# Substitutions in a minibinder against an ArsR family regulator

The binder covered a largely helical surface of an ArsR family transcriptional regulator from unclassified Boseongicola, where exposed isoleucine and leucine side chains lay among polar and charged residues. A proline and a phenylalanine formed a second hydrophobic patch nearby. All structures were computed, and every binding outcome was inferred from them without any measurement.

Target sequence: MSSIKQLQRADARLVILRVLSQDRGYSANHRILRISIDQLAAITLNDDQVKEHLSWLEDRGAVTTDSVPPFTLAKLTDYGLSLAEGHATLDGVSRPRPDQL

Starting binder, 68 residues: MSRRAFDLVMALHRLQAGSNPEELRRAAARLTDADLDAVVRELLGPDESFDEPMYRALYEELERRRAA

Predicted complex (target, then binder):
Amino acid sequence: MSSIKQLQRADARLVILRVLSQDRGYSANHRILRISIDQLAAITLNDDQVKEHLSWLEDRGAVTTDSVPPFTLAKLTDYGLSLAEGHATLDGVSRPRPDQL
Amino acid sequence: MSRRAFDLVMALHRLQAGSNPEELRRAAARLTDADLDAVVRELLGPDESFDEPMYRALYEELERRRAA
Repeated sequence: MSSIKQLQRADARLVILRVLSQDRGYSANHRILRISIDQLAAITLNDDQVKEHLSWLEDRGAVTTDSVPPFTLAKLTDYGLSLAEGHATLDGVSRPRPDQL
Repeated sequence: MSRRAFDLVMALHRLQAGSNPEELRRAAARLTDADLDAVVRELLGPDESFDEPMYRALYEELERRRAA
């Protein structure tokens, strides 16, 4: 995997965490997340690629997911919130810049 | 979609937990026809439905424009 692709994956994952952290219920469906990744990071993903990122984050305890067809719903964990706020780090997730906090 | 349309969708998403239906309707009405079509296509497939206040507001606005 190229270094650009690894950066894109890390940036997409941060967008997921940031969008969830800004929601009152700390949740969003995968299509809200897909449009957010496109608009905020200029990364175009399909639904399966977004769901792969959610699974990756869930395996590491940053989010939980639930199937509510036609959607996958993601919810932020306490650890995921610490990543979104820059209070913790995780290899494979970009760190928020100061202007994002 | 346009950045303006994205900002409106995200505002709708953030509002839905505490907003009354009229606030959501007014926000959806601010989308141009092209932006409304793009937003619905990006968020829902043609045969899909989802009963949340944001999605209901987008559907109702689309139907309102089709009836006019």

Binder helix 1 lay along the target helix carrying I32, I35, S36, Q39 and L40. Binder helix 3 met target R31 and R34, while the following loop and helix 4 reached target N29, P70 and F71. Every substitution below was in the binder, and each candidate was built from and compared with the best design so far.

## The loop and the central hydrophobic patch

The first candidate carried F50L, replacing a loop phenylalanine that rested against target V68, P70 and F71. It was a poorer predicted binder. L50 made no stable target contact, and binder L43 lost its contact with target I32, suggesting that leucine could not cover the patch as the flat ring had.

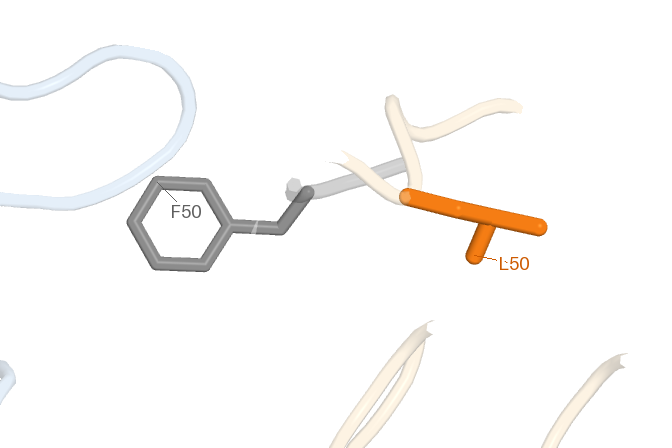
F50L, with the old binder laid onto the new pose; close-ups show the old side chain in gray, the new in orange and target residues in blue, though none is near enough here. Only one of the repeated predictions is pictured each time, with dashes for its possible hydrogen bonds; the description keeps to bonds found in a majority of the models.

The next candidate combined H13Q, L43Y and F50D. Besides the loop ring, these replaced a helix 1 histidine hydrogen-bonded to target D23 and the S27 backbone, and a helix 3 leucine nestled against target R31, I32 and I35. The set was expected to reduce affinity greatly. The binder could not be placed reliably; lost hydrogen bonds, crowding by tyrosine and a charge beside hydrophobic residues were all possible causes.

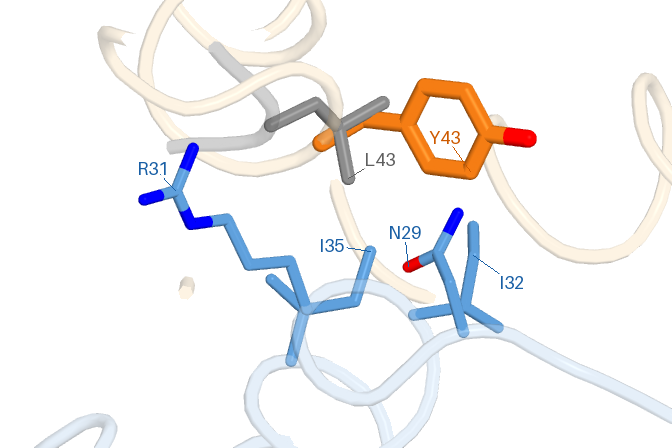
L43Y, overlaid on the earlier pose, with target N29, R31, I32 and I35.

M10S changed a helix 1 methionine that touched target I32. This alone gave a much poorer predicted binder, with no dependable pose. Small, polar serine probably left the isoleucine without a hydrophobic partner.

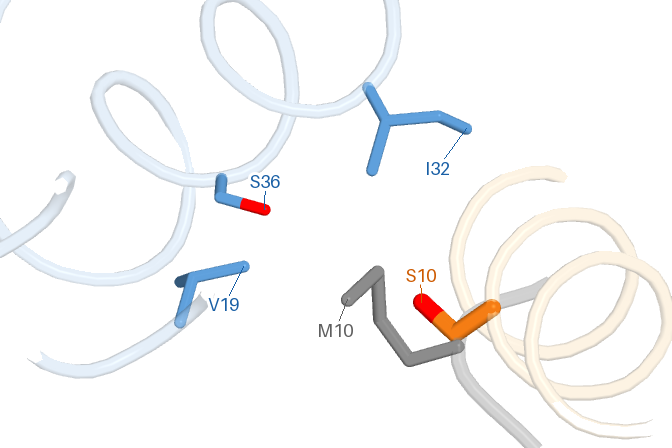
M10S beside target V19, I32 and S36.

M10S was then joined by L43E and F50K, putting charges where binder residues had met target R31, I32 and I35 and the P70–F71 patch. Again, a large reduction in affinity was expected, and the binding mode was uncertain. Since M10S was damaging by itself, the effect of the charges could not be separated.

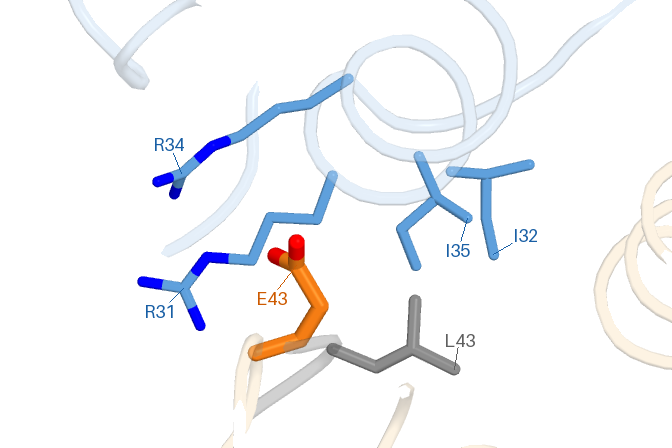
L43E with target R31, I32, R34 and I35.

## Along the target helix

F6N, R14I and L44F were tested together. In binder helix 1, F6 had lain against target I35, S36, Q39 and L40, while R14 had no stable partner; loop residue L44 only grazed target R31 and F71. The candidate was a far poorer predicted binder, without a well-defined complex. Loss of the ring at position 6 was a plausible cause, though not an isolated one.

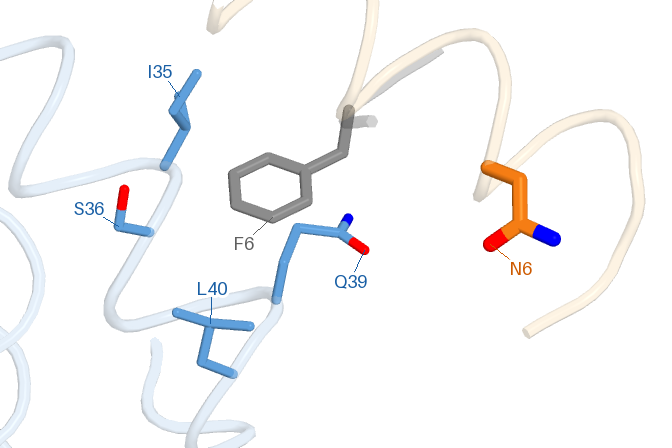
F6N, overlaid on the earlier pose, with target I35, S36, Q39 and L40.

Another candidate neutralized charged residues through R3Q, R14S and E42A. Binder R3 had brushed target Q39 and L40, R14 had no lasting contact, and E42 in helix 3 formed a salt bridge and a backbone hydrogen bond with target R34. These substitutions were expected to reduce affinity sharply. No reliable pose emerged, so the roles of the salt bridge and the arginines remained unresolved.

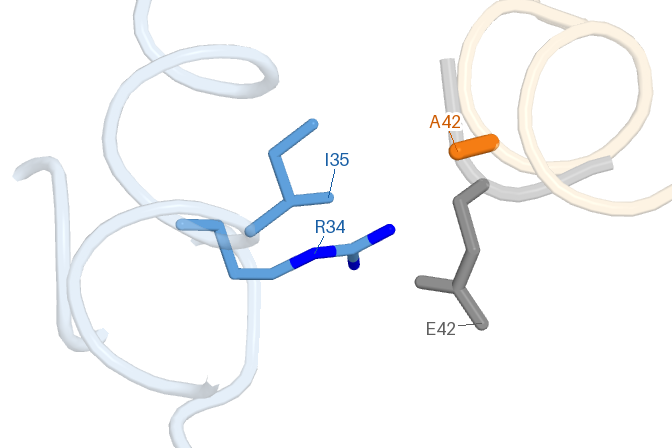
E42A, overlaid on the earlier pose, near target R34 and I35.

L43Q, E48V and Y55L altered the leucine beside target I32, a loop glutamate paired with target R31, and a helix 4 tyrosine that hydrogen-bonded to target N29 and touched F71. The result was a much poorer predicted binder whose position was unclear. Glutamine added polarity at a hydrophobic site, while valine and leucine could not supply the polar bonds, so any of them may have contributed.

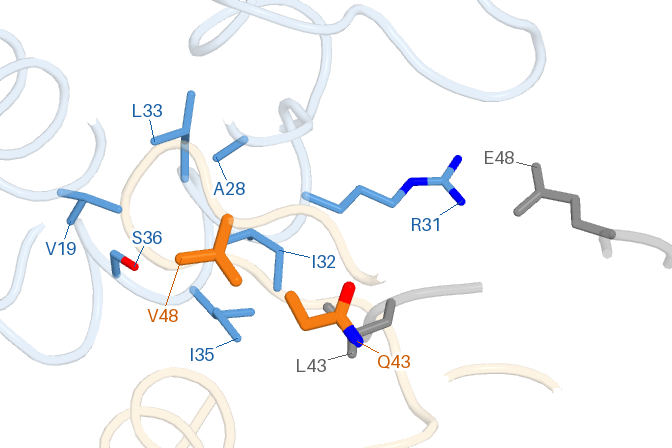
L43Q and E48V, overlaid on the earlier pose, with target residues including R31, I32 and I35.

F6L changed only the ring lying across target I35, S36, Q39 and L40. It was expected to reduce affinity greatly, and the complex could not be modelled with confidence. Hydrophobicity alone was apparently insufficient here; the site seemed to need the breadth of an aromatic ring.

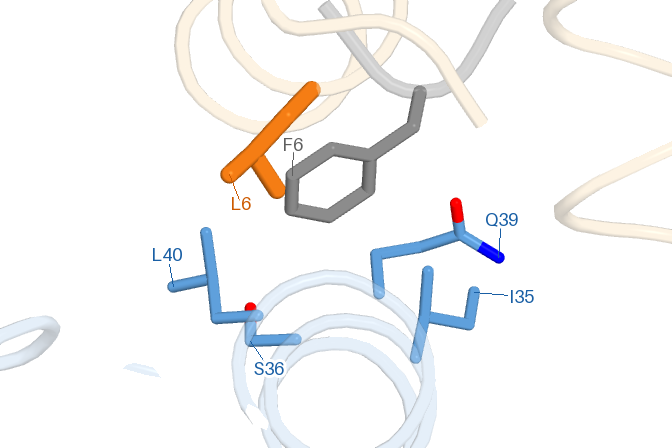
F6L among target I35, S36, Q39 and L40.

E48F replaced the loop glutamate that formed a salt bridge with target R31 and leaned on P70. This candidate was a poorer predicted binder. Its pose was uncertain, but extra hydrophobic bulk probably did not compensate for the lost charge pair. The starting binder remained the best design so far.

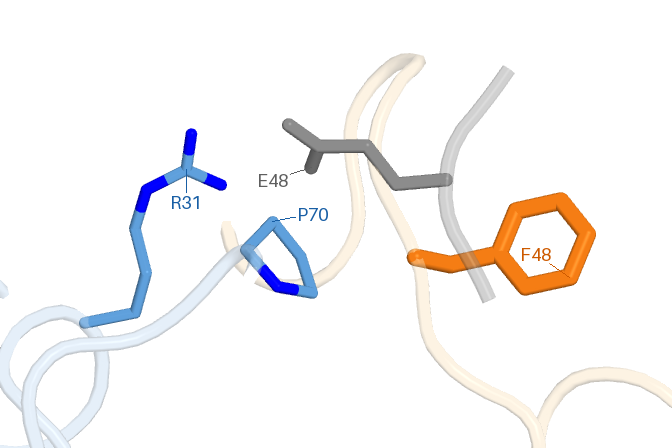
E48F with target R31 and P70.

F6Y, A17V and F50S changed the ring beside target S36, a helix 1 alanine without stable target contacts, and the ring on target V68, P70 and F71. Together they gave a better predicted binder and were carried forward. Y6 kept the phenylalanine's contacts and added a hydrogen bond to target S36, while S50 touched only F71 and V17 made no steady contact. The new bond may have outweighed the reduced loop packing, although F6Y was never tested alone.

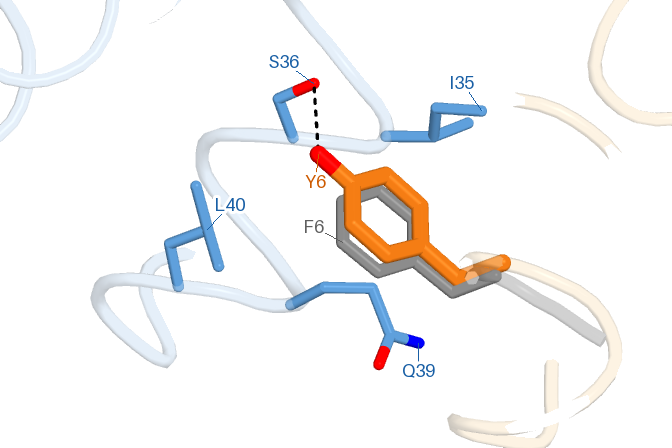
F6Y with target I35, S36, Q39 and L40.

## The interface rim and binder helices 1 and 4

M1L, R14L and E52P came next. Binder M1 had touched target I35 and made a backbone hydrogen bond to Q39, R14 now had a backbone hydrogen bond to target R24, and loop residue E52 skimmed target N29 and F71. The combination was expected to reduce affinity severely and yielded no trustworthy pose. Altered helix 1 contacts or a loop constrained by proline could have been responsible.

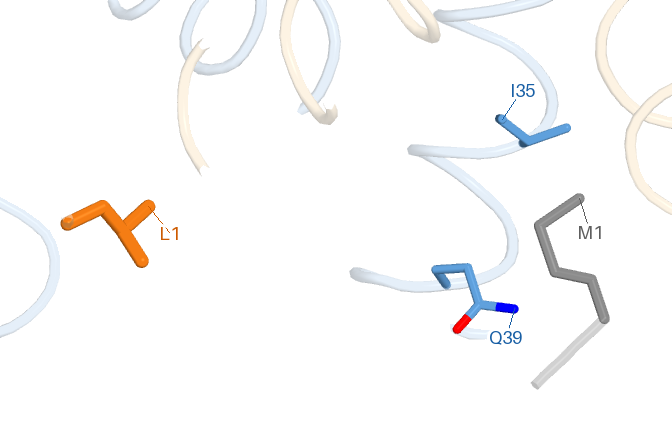
M1L, overlaid on the earlier pose, with target I35 and Q39.

N20H, E42P and S49V replaced a loop asparagine with no stable partner, the helix 3 glutamate that now rested on target I35, and a loop serine just reaching target P70. This was a better predicted binder and became the best design so far. P42 made a backbone hydrogen bond to target R34, V49 grazed P69 and P70, and H20 had no steady contact.

Elsewhere, binder R3, V9 and E52 gained contacts with target Q39, I35 and N29, respectively. Binder M1 lost its bond to Q39, while L43 and M54 lost their packing against I35 and I32. The benefit may have come from this resettling of the interface, and no single substitution could be credited.

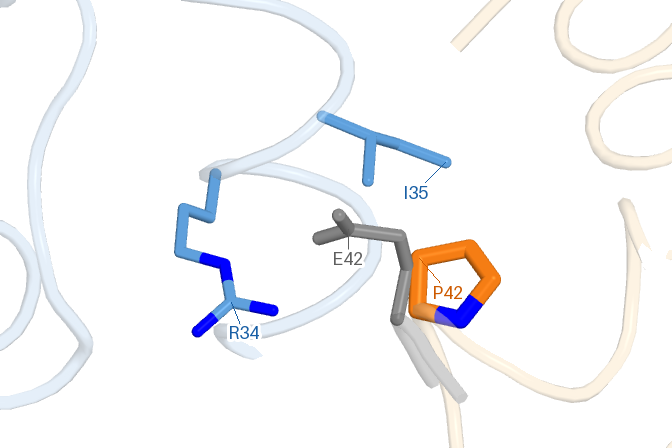
E42P beside target R34 and I35.

Y59R replaced a helix 4 tyrosine that had no consistent contact with the target. The candidate was a far poorer predicted binder and could not be positioned reliably. Interface contacts did not explain this; the tyrosine may have supported the binder's own fold.

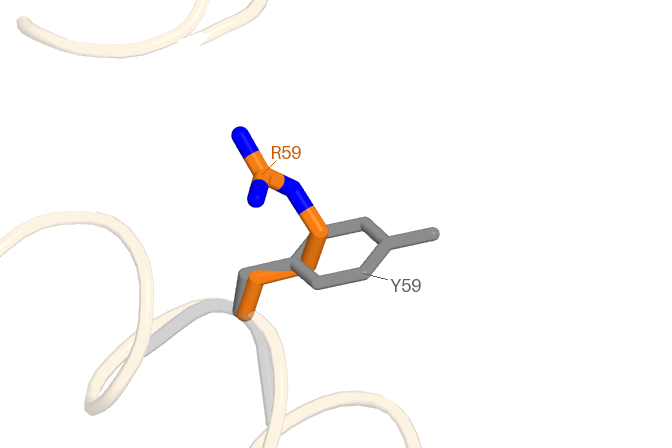
Y59R, overlaid on the earlier pose, with no target residue near enough to draw.

Y6F, H20Y and Y55H removed the hydroxyl at target S36, changed a loop residue lacking target contacts, and shortened the side chain at target N29 and F71. They were expected to reduce affinity greatly. In the altered pose, F6 touched target Q22 and L40, H55 only brushed R31, and Y20 found no partner. Binder R3 and S50 also lost contacts, though P42 gained one with target I35. Losing both tyrosine hydrogen bonds may have let the binder slip.

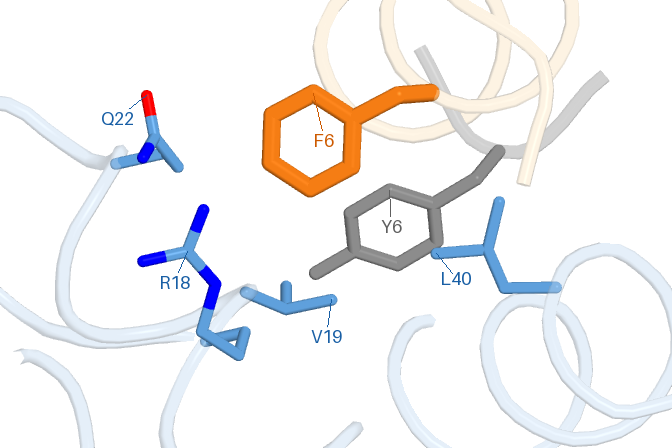
Y6F, with the old binder laid onto the new pose, near target R18, V19, Q22 and L40.

S19G changed a serine in the loop after helix 1 that had no stable target contact. It was expected to enhance affinity and was retained. G19 had no steady partner either, but binder R14 gained packing and a salt bridge with target D23, while H13 lost its hydrogen bond to D23 and P42 its bond to R34. Glycine's backbone freedom may have allowed the end of helix 1 to adjust.

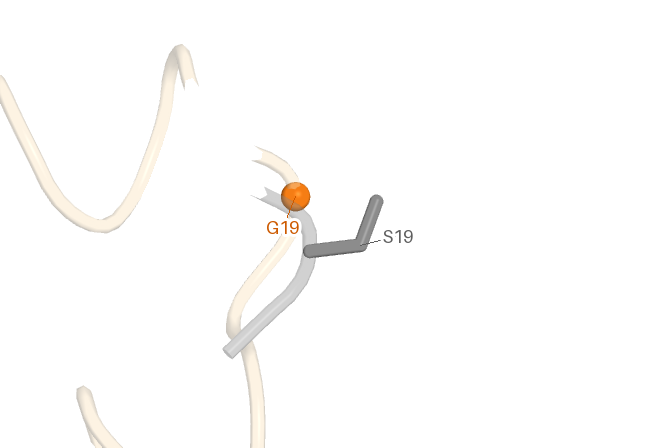
S19G, with no target residue near enough to draw.

Y6F, V9P and V49D altered the tyrosine bonded to target S36, a helix 1 valine against target I35, and the loop valine skirting target P69 and P70. A much poorer predicted binder resulted, with no settled pose. Proline may have disrupted helix 1, although the missing hydroxyl and added charge could also have mattered.

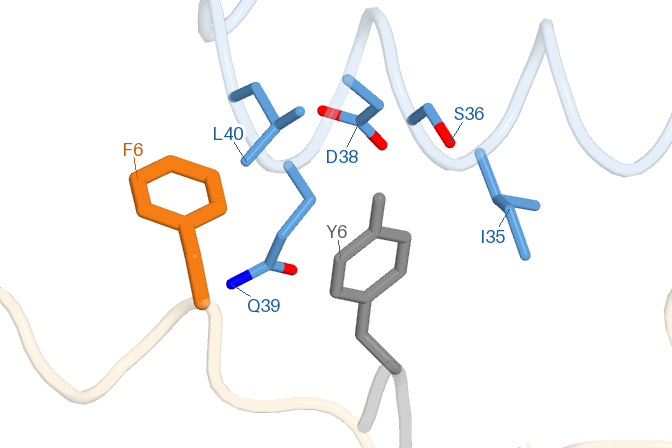
Y6F, overlaid on the earlier pose, with target I35, S36, D38, Q39 and L40.

## The whole interface

The best design overall carried F6Y, A17V, S19G, N20H, E42P, S49V and F50S. It was a far better predicted binder than the start, and its interface was modelled with confidence.

Final binder: MSRRAYDLVMALHRLQVGGHPEELRRAAARLTDADLDAVVRPLLGPDEVSDEPMYRALYEELERRRAA

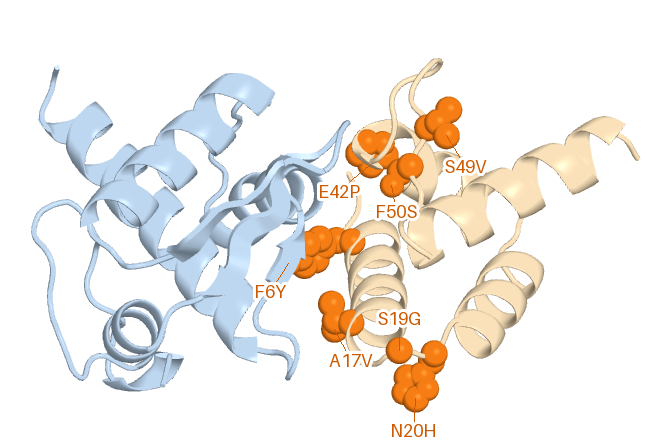
The final complex, with the target in pale blue, the binder in pale orange and side chains that differ from the start as orange spheres.

The predictions favored an aromatic residue at binder position 6, with tyrosine able both to cover target I35, Q39 and L40 and to hydrogen-bond to S36. They also favored hydrophobic M10 against target I32 and acidic E48 opposite target R31. Support was less direct for binder V9 at target I35, H13 at S27, R14 at D23, L43 at R31, and E52 and Y55 at N29 and F71, because these were changed only in combination.

The modelled interface benefited from glycine at binder position 19 and accepted P42 and S50 alongside other substitutions. The predictions argued against leucine at 6 or 50, serine at 10, phenylalanine at 48 and arginine at 59, and more tentatively against proline within helix 1 or polar side chains at 43.